Scientist: The target is Ribonuclease VapC, from Cytophagia. Both chains are numbered sequentially.
Target sequence: MKYRLYDTSAWIDFRKNVASALTNQLDEDLLDNLVCICPVIIQEVLQGIREDADFEALKEDFKALKILQLEATEVAVAAAQLYRQLRKKGVTIRKPNDCLIAAYALHFDVELCHNDVDFDQIAAHTDLKIWKPAL
Starting nanobody, the first parent sequence: QVQLQESGGGLVQAGGSLRLSCAASGRTFRSYAMGWFRQAPGTEREFVAAIIWINGDTYYADSVKGRFTISIDKAKNTVYLQMNSLKPEDTAVYYCAARDLFSRDSSVIYWGQGTQVTVSS

Modelled complex:
Amino acid sequence: MKYRLYDTSAWIDFRKNVASALTNQLDEDLLDNLVCICPVIIQEVLQGIREDADFEALKEDFKALKILQLEATEVAVAAAQLYRQLRKKGVTIRKPNDCLIAAYALHFDVELCHNDVDFDQIAAHTDLKIWKPAL
Amino acid sequence: QVQLQESGGGLVQAGGSLRLSCAASGRTFRSYAMGWFRQAPGTEREFVAAIIWINGDTYYADSVKGRFTISIDKAKNTVYLQMNSLKPEDTAVYYCAARDLFSRDSSVIYWGQGTQVTVSS
Repeated sequence: MKYRLYDTSAWIDFRKNVASALTNQLDEDLLDNLVCICPVIIQEVLQGIREDADFEALKEDFKALKILQLEATEVAVAAAQLYRQLRKKGVTIRKPNDCLIAAYALHFDVELCHNDVDFDQIAAHTDLKIWKPAL
Repeated sequence: QVQLQESGGGLVQAGGSLRLSCAASGRTFRSYAMGWFRQAPGTEREFVAAIIWINGDTYYADSVKGRFTISIDKAKNTVYLQMNSLKPEDTAVYYCAARDLFSRDSSVIYWGQGTQVTVSS
């Protein structure tokens, strides 16, 4: 069984009840206990929550998921090397955390579910596995 | 929408046992925190026990710890409350409750209709 890593925008859309192929897949994977998350995504989702009660509830809900853990300095170096490798190939990743998220997905060999073109660019030059919606 | 149906209540002598069942139906069973609350006449509804569907973590009120056990049967979409060493003060209507995980509205709780448990001395 393979876990899938959902990027920050997928979580935001899911919480807003936005219907899409991405949020439908997240709903299915939650039912099947196939969802993982990494610390940077937890931070990006939680920092956007205004109400304290909603923040605490979501924080506790994230504890029910498989949390991908790496030593923080090691993943920071891996993300920086990924960014540098892409720049040498003429690709500039605009969001600093996208390389960090990609480093988690690469290390654990999990599919990344997203709707951000930056991840498609990373996948074109790496072994990053990108989820594709079923036709 | 989640629908909850309790069963297993009844009359039992002090020191006895009962097992409550709550069958859940609806779109998202595996993402729920599910549990039991109880209410005696003239009191507020109180927490008894809860289980997190997707990882199995359990929580108990101090008054029932060691006597009650919450569990799930994922194949039947059912949560159970095994109540042992029952005391007259356990007499109440027991309600099954569910909260959808990762819901924007964390205050939404789905309730069953309740099942009466009566413990005679």
Every structure here is modelled, and every verdict on binding comes from a computed interface score, not a measurement. The first step is Ser106 to Asp, in CDR3. What happens?

Colleague: Predicted binding is weaker, so Ser106 stays. In the parent sequence it hydrogen-bonds to the target's Asp54. With Asp there, the model finds no placement it trusts. A likely reason is repulsion, since the substitution sets one negative charge near another.

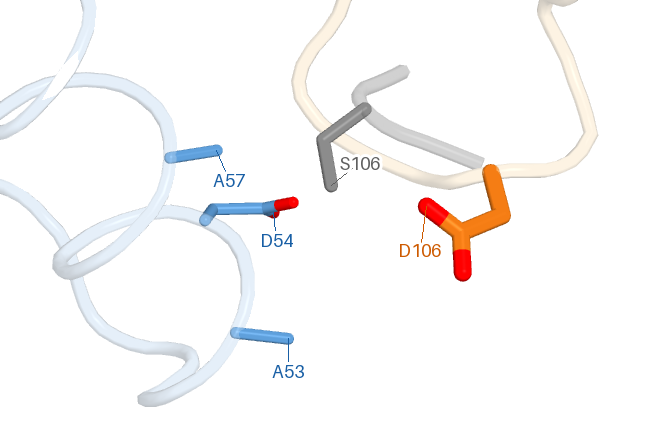
Ser106 to Asp beside target residues Ala53, Asp54 and Ala57, with the old side chain gray, the new one orange, the target blue, and the variant laid onto the earlier design's pose. Throughout, dashed lines are the polar contacts of just the one model drawn; the text follows the consensus of the predictions, so the two can differ.

Scientist: Next, also in CDR3, Arg99 to Leu.

Colleague: This substitution is predicted to diminish binding, and Arg99 is kept. Arg99 forms a salt bridge with the target's Asp61. Leu carries no charge and can't replace it, which probably explains the loss; the variant's own pose is too uncertain to read.

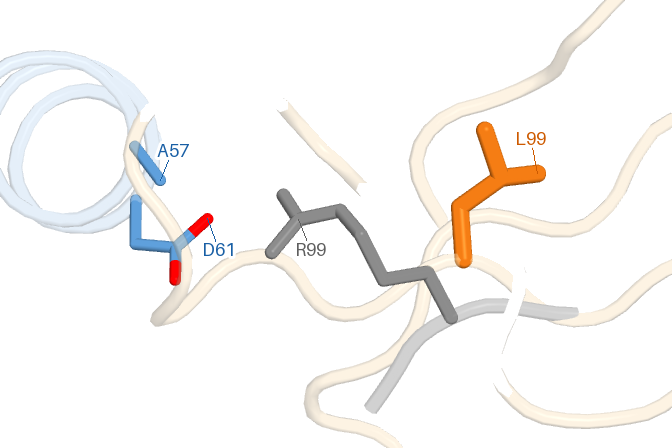
Arg99 to Leu near target residues Ala57 and Asp61, with the variant laid onto the earlier design's pose.

Scientist: And Arg30 to Lys, in CDR1?

Colleague: Predicted binding is stronger, so Lys30 joins the parent sequence. Arg30 packs against the target's Leu31. Lys30 keeps that contact and adds a hydrogen bond from its own backbone to the target's Asp27. Neighbouring Phe29 now reaches the target's Phe14, Asn17 and Thr23, though Ser106 loses its hydrogen bond to Asp54. The new CDR1 contacts may outweigh that loss.

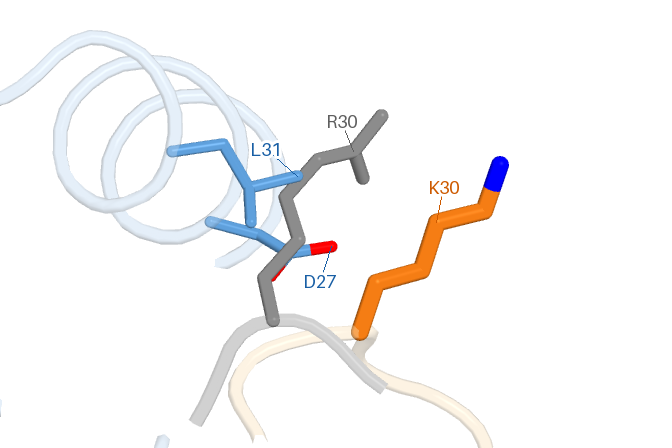
Arg30 to Lys near target residues Asp27 and Leu31, with the old binder laid onto the new pose.

Scientist: With Lys30 in place, what does Ser106 to Pro do?

Colleague: Predicted binding is about the same, and the parent sequence keeps Ser106. Ser106 now only grazes the target, whereas Pro106 packs on Asp54 and Ala57. Elsewhere, Ile54 gains Asn33 and Asn55 gains Ala64, but Phe29 loses Phe14, Asn17 and Thr23, and the binder's Asp105 comes close to the target's Asp54, like charge to like. These gains and losses may roughly cancel.

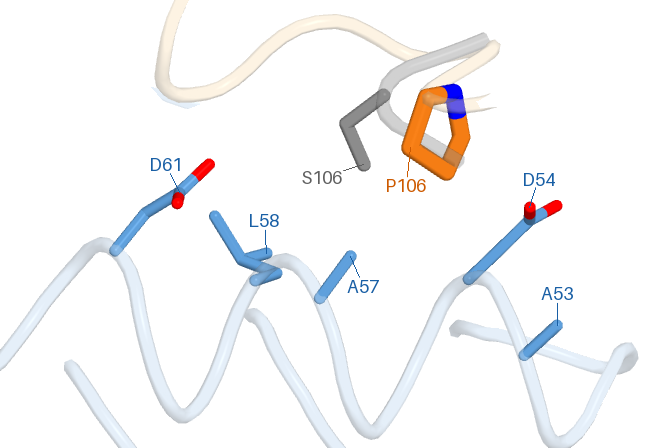
Ser106 to Pro among target residues Ala53, Asp54, Ala57, Leu58 and Asp61.

Scientist: The next step makes four substitutions together: Thr28 to Met and Phe29 to Ile in CDR1, Leu101 to His and Phe102 to Gly in CDR3.

Colleague: Together they are predicted to diminish binding greatly, and none is carried forward. Phe102 packs among the target's Trp11, Phe14, Leu30, Leu58, Asp61, Phe62 and Leu65, and its backbone hydrogen-bonds to Asp61. Gly has no side chain to fill that largely greasy site, a plausible part of the loss. But Phe29 and Leu101, which also pack on the target, change too, as does the lightly touching Thr28, so the blame can't be divided.

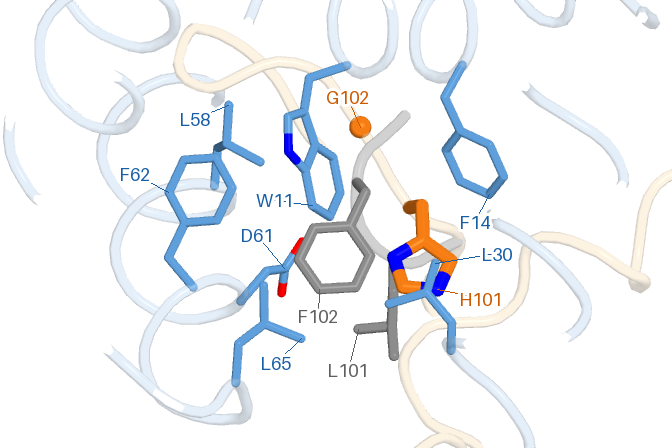
Phe102 to Gly and Leu101 to His near target residues Trp11, Phe14, Leu30, Leu58, Asp61, Phe62 and Leu65, with the variant laid onto the earlier design's pose.

Scientist: Another four: Phe29 to Gln in CDR1, with Leu101 to Asn, Ser103 to Trp and Ser107 to Trp in CDR3.

Colleague: Predicted binding is far weaker, and the parent sequence is unchanged. Ser107 packs on the target's Ala53 and Asp54 and hydrogen-bonds to Asp54, while Ser103 lightly touches Arg15. Two bulky Trp side chains may not fit where small Ser sits. Phe29 and Leu101 also lose greasy side chains, so no single substitution can be held responsible.

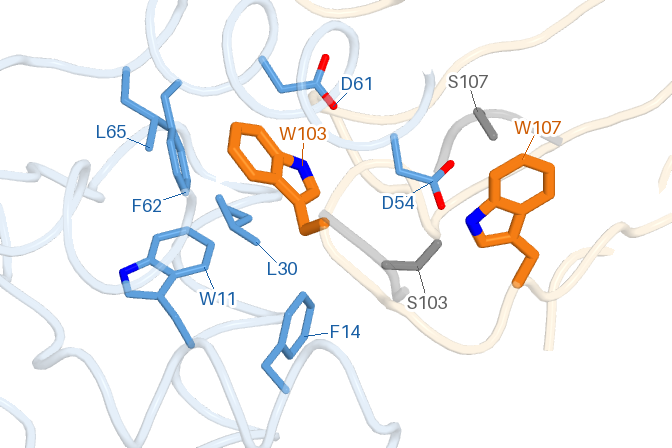
Ser103 to Trp and Ser107 to Trp near target residues Trp11, Phe14, Leu30, Asp54, Asp61, Phe62 and Leu65.

Scientist: In CDR2, Ile54 to Thr, alone.

Colleague: This one change is predicted to diminish binding greatly, so Ile54 remains. Ile54 packs on the target's Leu30 and Ala64, both nonpolar. Thr is smaller and more polar, so it probably suits them less well. The model no longer offers a dependable pose.

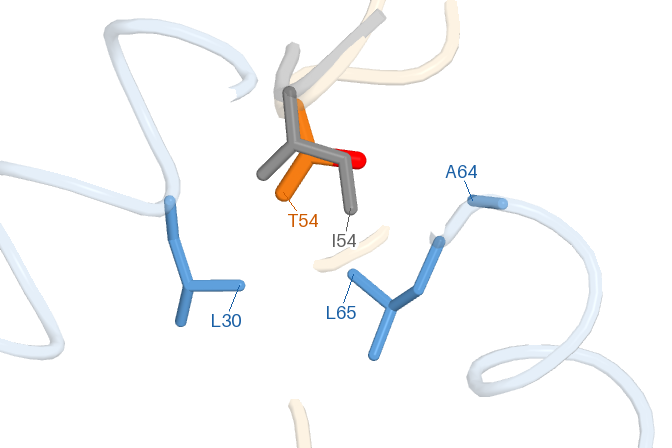
Ile54 to Thr near target residues Leu30, Ala64 and Leu65, with the variant laid onto the earlier design's pose.

Scientist: Now Ile54 to Val and Asn55 to Asp in CDR2, with Leu101 to His and Ser103 to Thr in CDR3.

Colleague: Predicted binding is much weaker, and all four are dropped. Ile54 and Leu101 lose their packing side chains, on Leu30 and Ala64 and on Asp61 respectively; Asn55 and Ser103 make only light contacts. Val is still greasy, if smaller than Ile, so this step can't show whether Val54 alone would be tolerated. The contacts don't single out a cause.

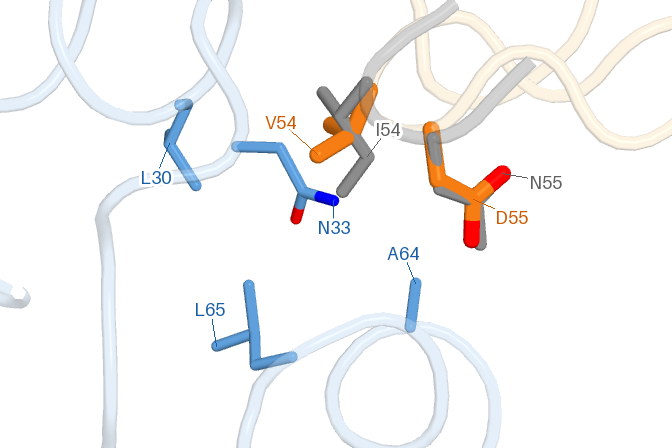
Ile54 to Val and Asn55 to Asp near target residues Leu30, Asn33, Ala64 and Leu65, with the variant laid onto the earlier design's pose.

Scientist: Next, Thr28 to Asn in CDR1, and Phe102 to Trp, Ser103 to Ile and Arg104 to Gln in CDR3.

Colleague: The set is predicted to diminish binding greatly, and the parent sequence stands. Trp keeps the aromatic character of Phe102 but is larger, perhaps too large for the site. Arg104 packs on the target's Arg15 and Lys16 and shares a backbone-to-backbone hydrogen bond with Arg15. Gln would remove a positive charge from beside Lys16, yet any relief doesn't rescue the group. The separate effects remain unknown.

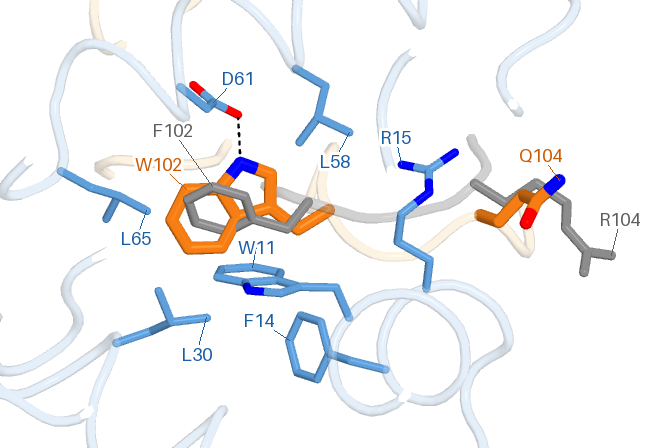
Phe102 to Trp and Arg104 to Gln near target residues Trp11, Phe14, Arg15, Leu30, Leu58, Asp61 and Leu65.

Scientist: Then Phe29 to Leu by itself, in CDR1.

Colleague: Predicted binding is stronger, and Leu29 joins Lys30 in the parent sequence. The contacts don't plainly explain it. Phe29 packs on the target's Phe14, Asn17, Thr23 and Asp27; Leu29 only brushes Leu31. Asn55 gains packing on Ala64 and Ser106 regains its hydrogen bond to Asp54, but Lys30 loses Leu31, Ser107 loses Ala53, and Arg104 loses its backbone bond with Arg15.

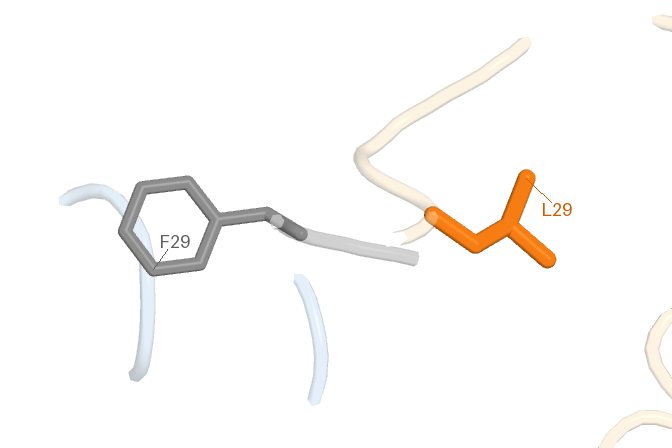
Phe29 to Leu, with the old binder laid onto the new pose and no target residue close enough to be drawn.

Scientist: On that background, Lys30 to Arg?

Colleague: Predicted binding is far weaker, so Lys30 stays. It packs on the target's Asp27, and Arg would keep the positive charge, so charge alone doesn't account for the drop. With no reliable pose for the variant, the cause stays open.

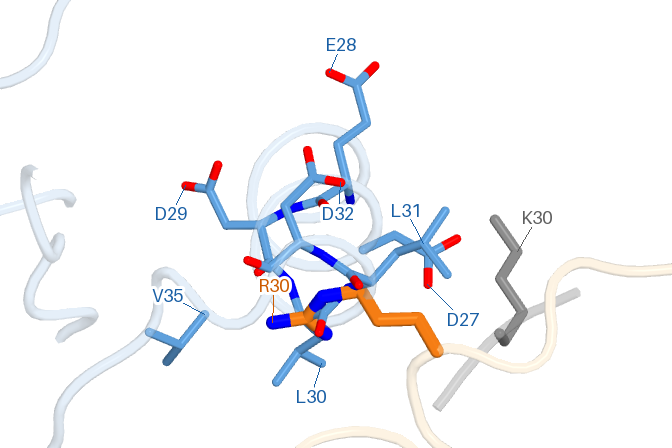
Lys30 to Arg near target residues Asp27, Glu28, Asp29, Leu30, Leu31, Asp32 and Val35, with the variant laid onto the earlier design's pose.

Scientist: In CDR3, Ser103 to Gly.

Colleague: It is predicted to diminish binding, and Ser103 is retained. The backbone of Ser103 hydrogen-bonds to the target's Arg15; Gly103 only skims Arg15 and Asp61. Arg104 also loses its packing on Arg15 and Lys16, and Ser106 its hydrogen bond to Asp54. Lys30 regains Leu31, which apparently doesn't compensate.

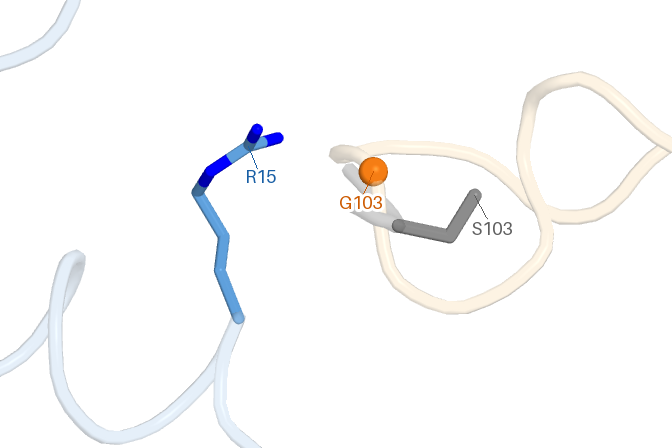
Ser103 to Gly near target residue Arg15.

Scientist: And Asp100 to Glu, in the same loop?

Colleague: Predicted binding is essentially unchanged, and Asp100 stays. Neither residue holds a steady contact with the target, and both are negatively charged, which fits the small effect. Lys30 does pick up packing on Leu31.

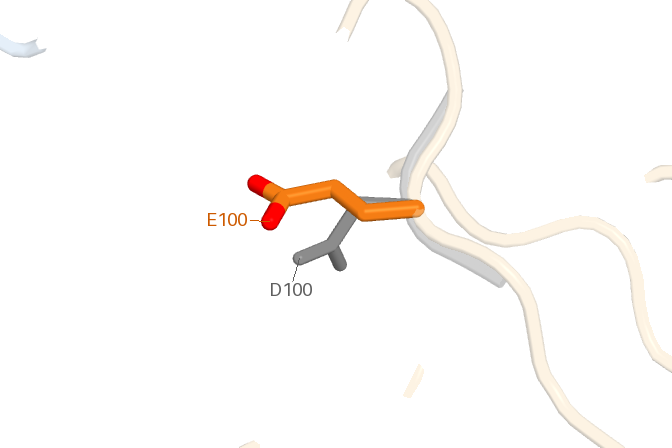
Asp100 to Glu, with no target residue close enough to be drawn.

Scientist: Four again: Asn55 to Tyr in CDR2, with Phe102 to Leu, Ser103 to Arg and Ser106 to Ala in CDR3.

Colleague: Predicted binding is much weaker, and none is kept. Asn55 packs on the target's Ala64, Phe102 fills its greasy site, and Ser106 hydrogen-bonds to Asp54, partly through its backbone. Arg103 would put a positive charge near the target's Arg15, a possible source of repulsion. The step can't separate that from the other three changes.

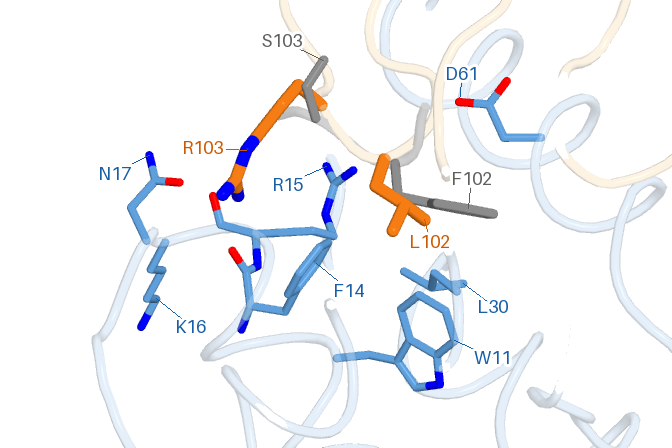
Phe102 to Leu and Ser103 to Arg near target residues Trp11, Phe14, Arg15, Lys16, Asn17, Leu30 and Asp61, with the variant laid onto the earlier design's pose.

Scientist: Next, Leu29 to Ser and Lys30 to Arg in CDR1, with Asp100 to Glu and Ser106 to Pro in CDR3.

Colleague: Together they are predicted to boost binding greatly, and all four enter the parent sequence. Arg30 now forms a salt bridge with the target's Asp27, hydrogen-bonds to Asn17 and packs on Phe14. Ser29 lightly touches Asp27 and Leu31, Glu100 still has no steady contact, and Pro106 swaps hydrogen bonds to Asp54 for packing on Asp54 and Ala57. Arg30's opposite charge to Asp27 probably helps, but the same Arg did badly alone beside Leu29, so the gain can't be credited to it by itself.

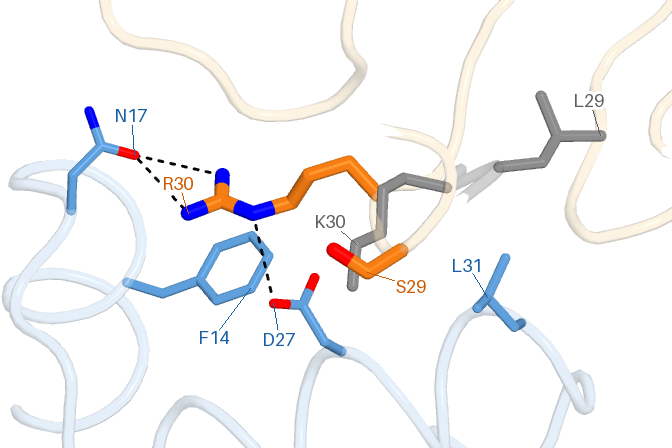
Lys30 to Arg and Leu29 to Ser near target residues Phe14, Asn17, Asp27 and Leu31.

Scientist: Which sequence is best overall, and how does it differ from the start?

Colleague: The last parent sequence is, with predicted binding far stronger than the start's. It differs by Phe29 to Ser, Asp100 to Glu and Ser106 to Pro; position 30 has returned to Arg.
Final sequence: QVQLQESGGGLVQAGGSLRLSCAASGRTSRSYAMGWFRQAPGTEREFVAAIIWINGDTYYADSVKGRFTISIDKAKNTVYLQMNSLKPEDTAVYYCAARELFSRDPSVIYWGQGTQVTVSS

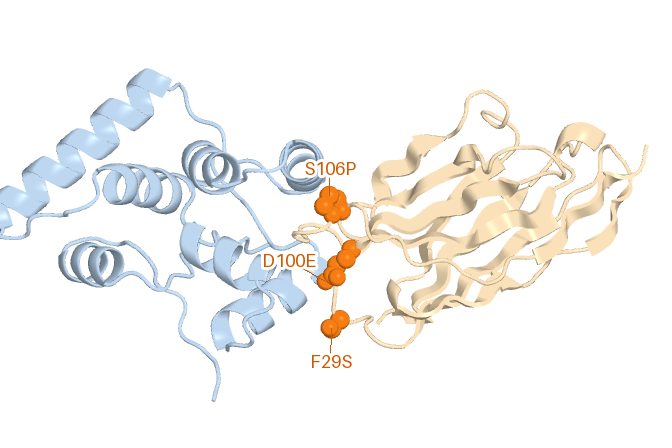
The whole final complex, with the target pale blue, the binder pale orange, and the side chains that differ from the start as orange spheres.

Scientist: So what does this target want from a binder?

Colleague: The predictions favor a greasy centre held by charge pairs. Phe102 sits at that centre, among Trp11, Leu30, Leu58, Phe62 and Leu65; Gly, Trp and Leu there all appear in losing groups, though never alone. Ile54 should stay greasy, since Thr alone is costly. Leu101 packs on Asp61, and His or Asn there appears only in losing groups.

For charge, Arg99 pairs with Asp61, and losing it alone weakens predicted binding. Position 30 favors a positive side chain facing Asp27, but whether Lys or Arg is better depends on the residues around it. Position 29 doesn't need a large aromatic: Leu improves on Phe, and Ser appears in the best design.

Near Asp54, avoid adding a negative charge at position 106; Pro is tolerated alone and present in the best design. Keep Ser103, since Gly is worse alone and the larger replacements all sit in losing groups. Position 100 seems indifferent to Asp or Glu. Whether any of these designs really binds is still unknown.